Side-chain replacements in a nanobody directed at GspB

An exposed β-strand poses a double chemical problem: its backbone offers hydrogen bonds that demand close alignment, while the surrounding side chains must also be accommodated. At this site on general secretion pathway protein GspB from Dokdonella sp., those side chains are a mixture of nonpolar, polar and positively charged groups. All structures and outcomes described here were computed, and none was measured in an assay.

Target sequence: AGAAPAAATAGAAAAPAAAAESNLKLMWELPLATRRSLPELKLSMHVFATQPDQRFVIINGERRAEGDEFEGLKLIEIRSDGVVLEYEGARFLYPRGGR

Starting nanobody: QVQLVESGGGLVQAGGSLRLSCAASGLTSDNYAVAWFRRAPGKEREFVAAITLSFGDTYYADSVKGRFTISRDHAKNTVSLQMNSLRPEDTAVYYCAAIEVGGYFNVGYEEDYDYWGQGTRVTVSA

Here is the predicted structure of the unmutated complex.
């Protein structure tokens, strides 16, 4: 399923993906080829704060923040319900307390 | 086994300064966050400041930014809150709280903190 359009708020093409990210796919909903190449992810700490630039996580033993890239992944956003990651062009939510 | 004891409260005039200390015992590692919360008369307890011990990140409520500074003394196993430019609305009982960090927590949410001190009273007179 494509990103839901929110084009009315920011113009026809540019905004829809950002507005749709609240309904991100979970990791097992990614295409099989993508899931098979995805490295193992272990989230061991998830610090949420009101200011986005003060949030961080520990993934695979390393401190990571929004914008960081590691093992072919990009960390897009640290939310209270999980961590939004991008891998091979696909975005997904790694949920709080789950894989 | 984690025990927190606050000290340093007292009476101070507006514009003055106080330094609160939280002596933490029973911490088996640096994998803790320590925070200060306060409760003014007739109000709910609110977040003031926090520090992560292993990373040293600091967090502040908007009402105290620029006036209060949280810091840690590794040698004494204490966390301090330096309170400058005090106002009468800073009058409250101040509590030290801690959580062992090993999953999700929201820095400003008191229900996520597992260990609490007894509190120290700060009174700021006009």
């Amino acid at each position: 399923a494509g990103a839901a359009p929110a084009a009315a708020t920011a113009g026809a093409a540019a905004a829809p993906a950002a507005a749709a990210e609240s309904n991100l796919k979970l990791m097992w909903e990614l295409p099989l080829a993508t899931r098979r190449s995805l490295p193992e992810l272990k989230l061991s700490m998830h610090v949420f704060a009101t200011q986005p630039d003060q949030r961080f996580v520990i993934i695979n033993g390393e401190r990571r923040a929004e914008g960081d890239e590691f093992e072919g992944l990009k960390l897009i956003e640290i939310r209270s319900d999980g961590v939004v990651l991008e891998y091979e062009g696909a975005r997904f939510l790694y949920p709080r307390g789950g894989r | 086994q984690v025990q927190l004891v606050e000290s340093g409260g007292g009476l101070v005039q507006a514009g003055g300064s106080l330094r609160l200390s939280c002596a933490a015992s029973g911490l088996t590692s640096d994998n803790y966050a320590v925070a200060w919360f306060r409760r003014a008369p007739g109000k709910e307890r609110e977040f003031v400041a926090a520090i992560t011990l292993s990373f040293g990140d600091t967090y502040y409520a908007d009402s105290v930014k620029g006036r209060f500074t949280i810091s840690r003394d590794h040698a004494k196993n204490t966390v301090s809150l330096q309170m400058n430019s005090l106002r009468p609305e800073d009058t409250a009982v101040y509590y030290c709280a801690a959580i062992e960090v090993g999953g999700y927590f929201n820095v400003g949410y008191e229900e996520d903190y597992d260990y609490w001190g007894q509190g120290t009273r700060v009174t700021v007179s006009a």

Residues are numbered sequentially along each chain, without an antibody numbering scheme. The nanobody's CDR3 loop paired with the target backbone at His46 and Phe48, while CDR2 lay against target Gln54, Phe56 and Arg63. Each design was compared with the reference, the best design up to that point, initially the starting nanobody.

The first design combined D57E, Y59E and N106D and came out far behind in the prediction. Binder Asp57 had formed a salt bridge with target Arg63, Tyr59 had rested on target Ala49 and Gln54, and Asn106 on target Phe48. The variant could not be placed reliably, and no single replacement could be blamed.

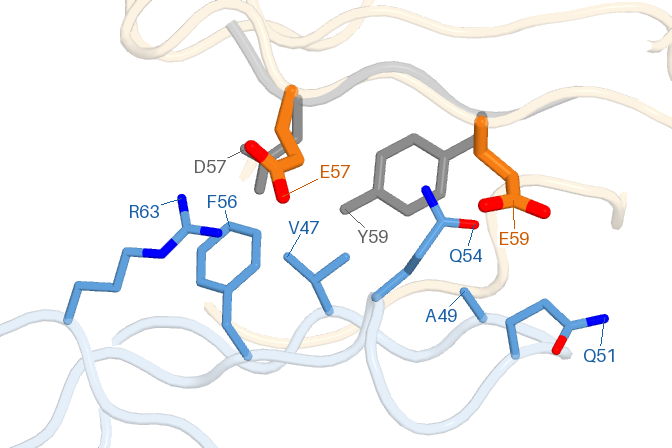
Y59E and D57E near target Ala49, Gln54 and Arg63, with old side chains in gray, new ones in orange and target residues in blue. Dashes in these pictures mark polar contacts in a single prediction; some don't hold up in repeat predictions, and the text doesn't count them.

F105S gave a large predicted loss. Binder Phe105 had made backbone hydrogen bonds with target His46 and Phe48 and leaned against Val47. With serine, no dependable complex emerged, possibly because a small polar group supported this stretch of the loop poorly.

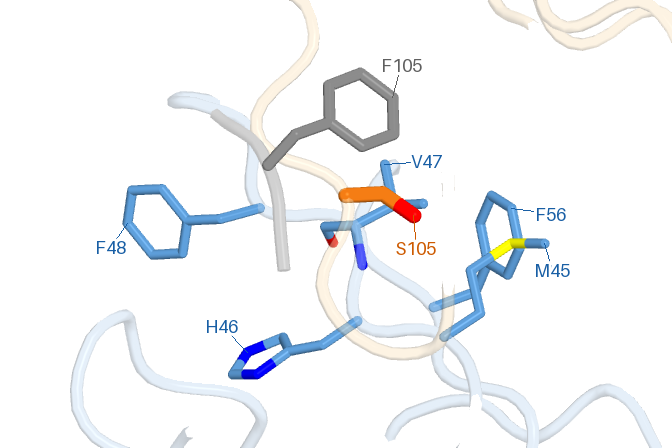
F105S beside target His46, Val47 and Phe48.

T52L gave a large predicted gain. Binder Thr52, in CDR2, had made no lasting contact, whereas leucine reached target Val47 and Phe56. Covering these nonpolar groups with a longer hydrocarbon chain probably outweighed the loss of contact between binder Phe55 and target Arg63. This design became the reference.

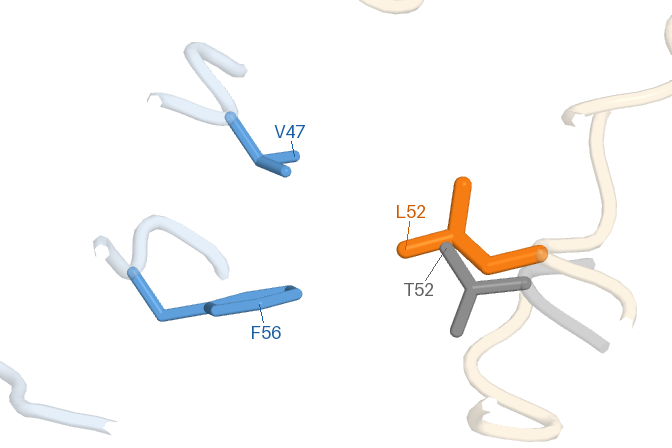
T52L with target Val47 and Phe56.

With F55Y, G102Y and Y104H, predicted affinity was lower. Binder Tyr55 exchanged contact with target Ile58 for Arg63, and position 102 still only grazed target Ser44. Binder His104 hydrogen-bonded to target His46 but lacked the tyrosine's contact with Phe48. Reduced nonpolar packing may have been the cost, although binder Val107 now met target Ala49.

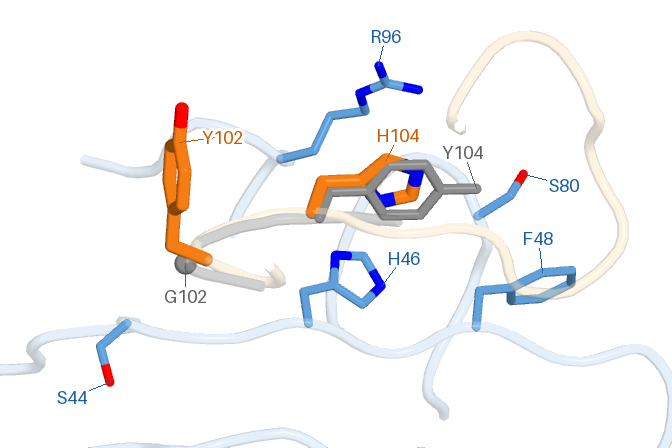
Y104H and G102Y among target Ser44, His46, Phe48 and Arg96.

N106D alone came out ahead and was carried forward. Aspartate lay against target Phe48 as asparagine had, while binder Phe55 regained target Arg63 and binder Phe105 lost target Val47. These shifts did not clearly explain the gain. The result suggested that the first design had suffered from its other replacements, although that design also lacked Leu52.

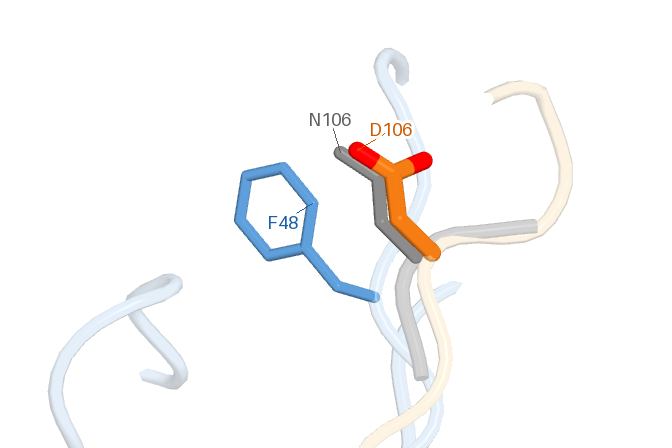
N106D next to target Phe48.

The combination of S54F, I99T and V101L was favored by the calculation and became the reference. Binder positions 54 and 99 had no consistent target contact before or after. Leu101 met target Met45 as valine had, and binder Gly103 gained a backbone hydrogen bond with target Ser44. Extended strand pairing may have offset the contacts lost by binder Leu52 with target Val47 and binder Phe55 with target Arg63, but no replacement could be credited individually.

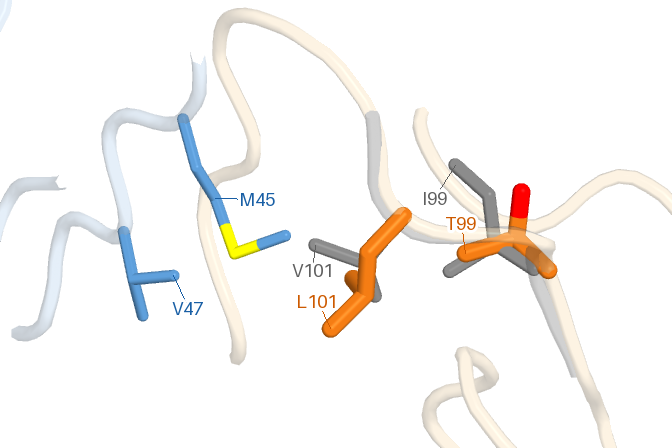
V101L and I99T with target Met45 and Val47.

L101F made the nanobody less likely to bind, by the model. Phenylalanine still touched target Met45, but the bond between binder Gly103 and target Ser44 disappeared. The bulkier ring may have displaced the neighboring backbone.

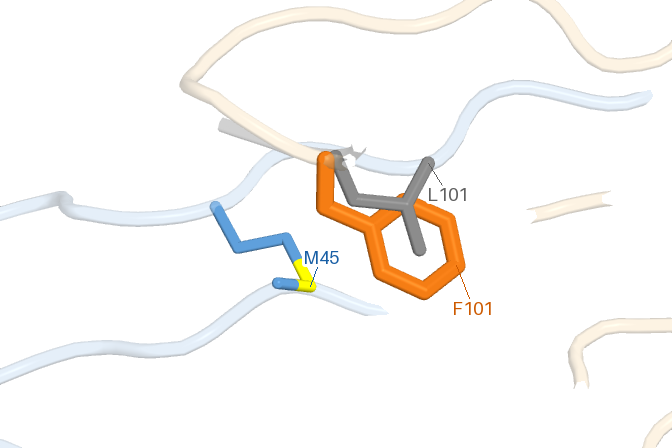
L101F beside target Met45.

A design carrying L101K, G103H and V107F was strongly disfavored. In the reference, binder Leu101 covered target Met45, while Gly103 and Val107 paired with the target backbone. The variant had no reliable placement. Charge beside methionine or crowding along the strand could each have contributed.

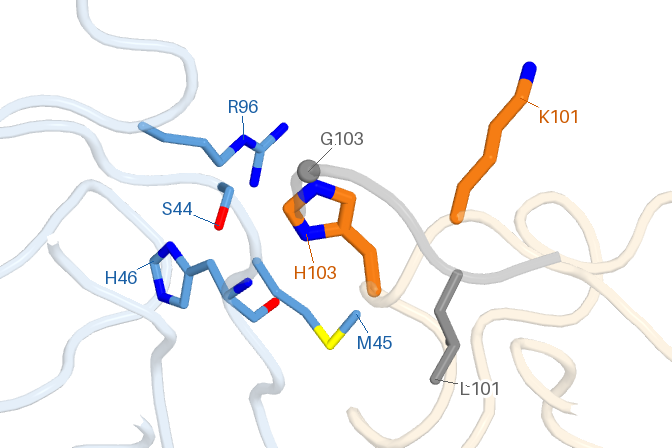
G103H and L101K near target Ser44, Met45 and His46.

L101G lowered predicted affinity. Glycine scarcely reached target Met45, and renewed contacts of binder Phe55 and Phe105 with target Arg63 and Val47, respectively, did not compensate. Together with the phenylalanine result, this suggested that position 101 suited a medium-sized aliphatic side chain.

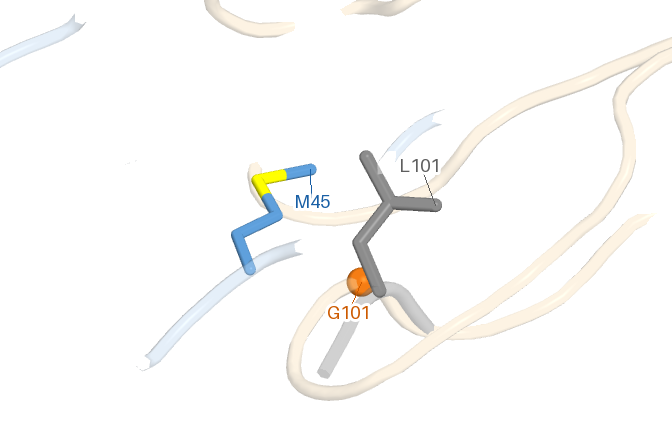
L101G with target Met45.

Together, L52W, D57R and G103I produced a large predicted loss. Binder Leu52 had contacted target Phe56, Asp57 had paired with target Arg63, and Gly103 had bonded to target Ser44 and His46. No trustworthy arrangement was obtained, so repulsion between arginines and excess bulk remained only plausible causes.

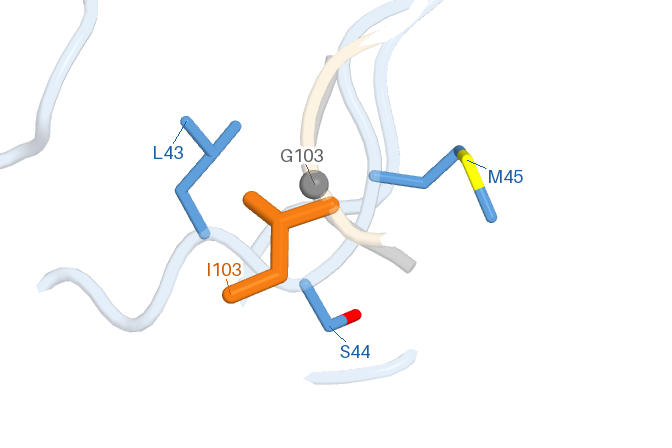
G103I alongside target Leu43, Ser44 and Met45.

V107L came out far behind the reference in the prediction. Leucine kept the backbone bond with target Phe48 and added contact with Ala49. However, binder Tyr59 lost its own contact with that alanine, and both it and binder Thr58 lost their hydrogen bonds to target Gln54. The slightly longer CDR3 side chain apparently pushed part of CDR2 aside.

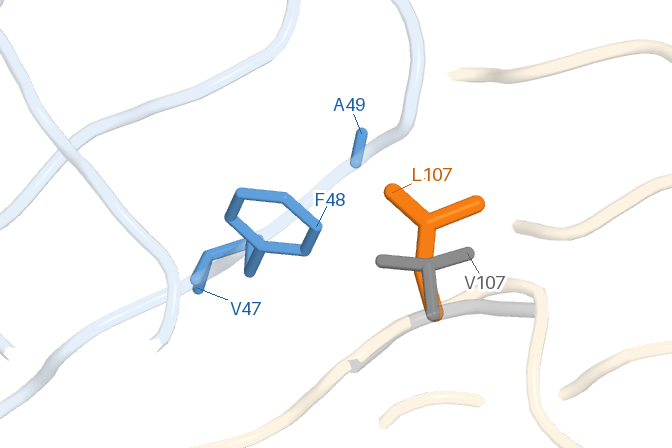
V107L near target Val47, Phe48 and Ala49.

For Y104T, predicted affinity was much lower. Binder Tyr104 had spanned target His46, Phe48, Ser80 and Arg96. Threonine lost Phe48 and Ser80, although it hydrogen-bonded to target His46 and the Gly97 backbone, and binder Asp112 formed a salt bridge with target Arg96. The new polar contacts seemed a poor substitute for a broad aromatic surface.

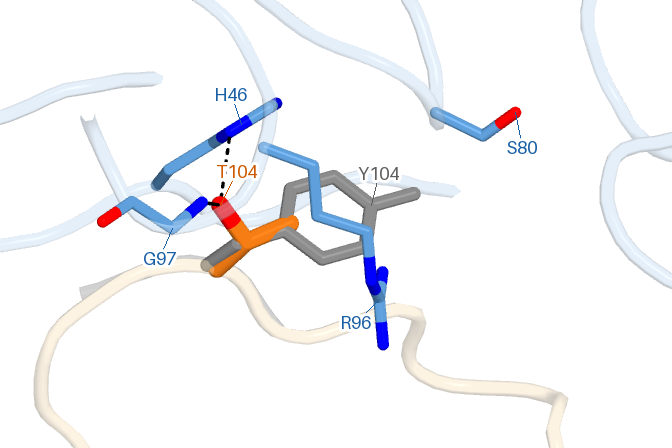
Y104T among target His46, Ser80, Arg96 and Gly97.

The replacements D57Y, Y59H and V107Y left the nanobody far less likely to bind, by the model. They removed the charge facing target Arg63, changed the ring on target Ala49 and Gln54, and enlarged the residue paired with target Phe48. The resulting complex was too uncertain to distinguish these effects.

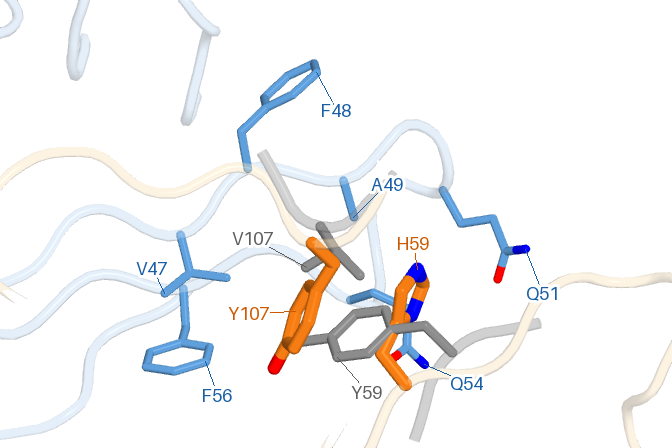
Y59H and V107Y near target Phe48, Ala49 and Gln54.

G102N left predicted affinity essentially unchanged, and the reference was retained. Asparagine, like glycine, only brushed target Ser44, consistent with a position contributing little to the interface.

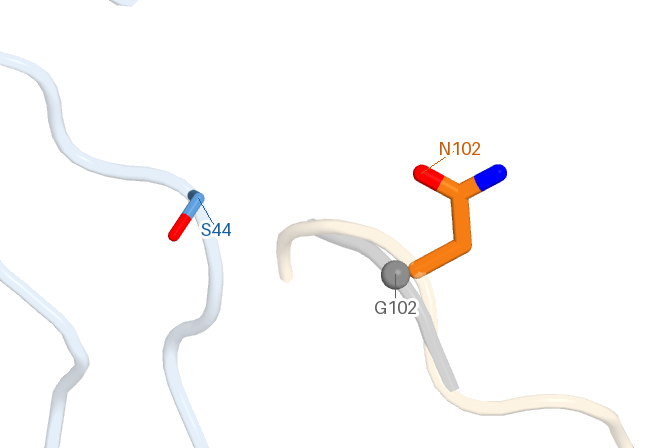
G102N beside target Ser44.

Combining Y59F, G103N and D106Y brought a predicted loss. Binder Phe59 stayed on target Ala49 and Gln54 but, lacking the hydroxyl, lost the hydrogen bond to the Gln54 backbone. Binder Asn103 remained paired with target His46 but not Ser44. Binder Tyr106 lay against target Phe48, which Asp106 only skimmed in this reference. The missing hydrogen bonds may have outweighed that added packing.

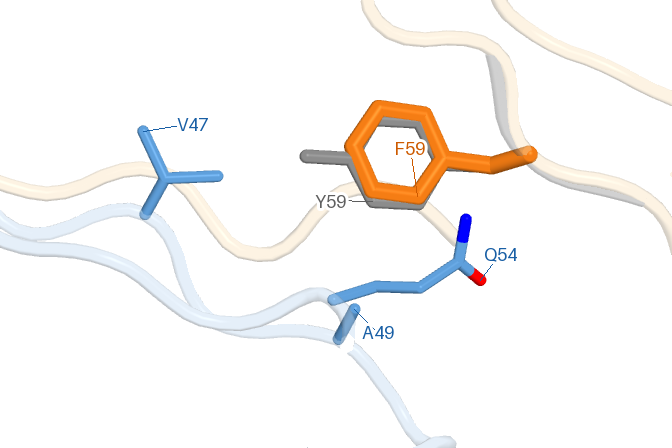
Y59F with target Val47, Ala49 and Gln54.

Y104D was strongly disfavored by the calculation. Aspartate gave up the ring's contacts with target His46, Phe48 and Ser80. It instead bonded to the target Gly97 backbone and formed a salt bridge with target Arg96, which also engaged binder Asp106 and the Phe105 backbone. Complementary charge apparently could not replace the tyrosine's packing.

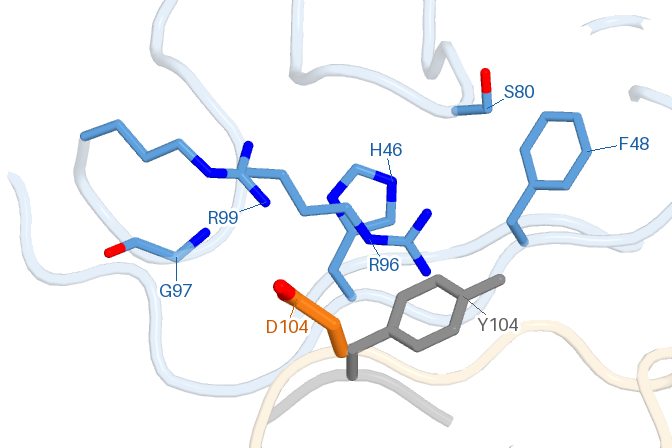
Y104D among target His46, Phe48, Ser80, Arg96 and Gly97.

F105A came out behind in the prediction. Alanine preserved the backbone bonds with target His46 and Phe48, and binder Val107 gained contact with target Ala49, so the contacts did not explain the loss. Given the earlier serine result, the ring may have helped to hold the loop in shape.

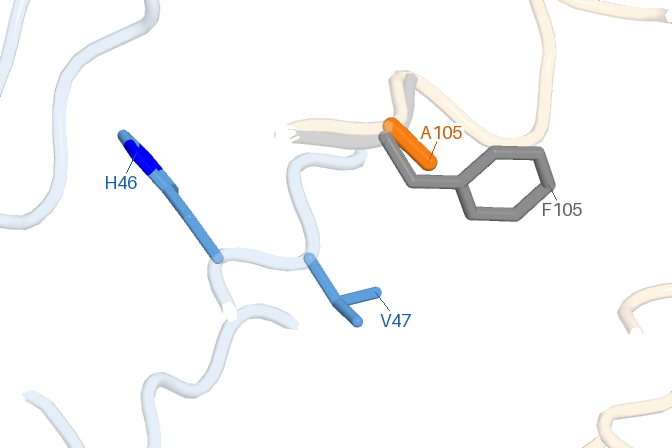
F105A beside target His46 and Val47.

The best design overall carried T52L, S54F, I99T, V101L and N106D. Its predicted affinity was much higher than that of the starting nanobody, and its interface was modelled with confidence.

Final nanobody: QVQLVESGGGLVQAGGSLRLSCAASGLTSDNYAVAWFRRAPGKEREFVAAILLFFGDTYYADSVKGRFTISRDHAKNTVSLQMNSLRPEDTAVYYCAATELGGYFDVGYEEDYDYWGQGTRVTVSA

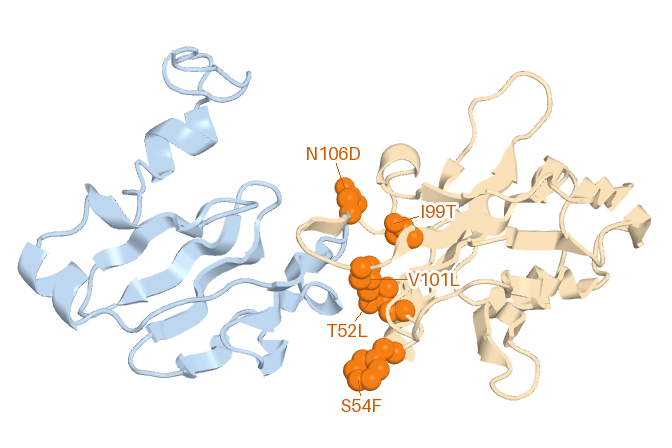
The whole final complex, with the target in pale blue, the binder in pale orange and side chains differing from the start as orange spheres.

Against this target, the predictions favored a CDR3 whose backbone paired with target Ser44, His46 and Phe48 through binder Gly103, Phe105 and Val107. Along that loop, they preferred leucine at 101 against target Met45, tyrosine at 104 across target His46, Phe48, Ser80 and Arg96, phenylalanine at 105, aspartate over asparagine at 106, and compact valine at 107. In CDR2, they favored nonpolar leucine at 52 against target Phe56. The best design also kept binder Phe55 on target Met45, Phe56 and Ile58, binder Asp57 opposite target Arg63, and binder Thr58 and Tyr59 hydrogen-bonded to target Gln54, although none of these was varied alone.

The calculations argued against replacing the rings at binder positions 104 and 105 with small side chains, even where new polar contacts formed, and against enlarging position 107 or placing glycine or phenylalanine at 101. Every design that altered binder Asp57, Tyr59 or Gly103 also fell behind, though always in combination with other replacements.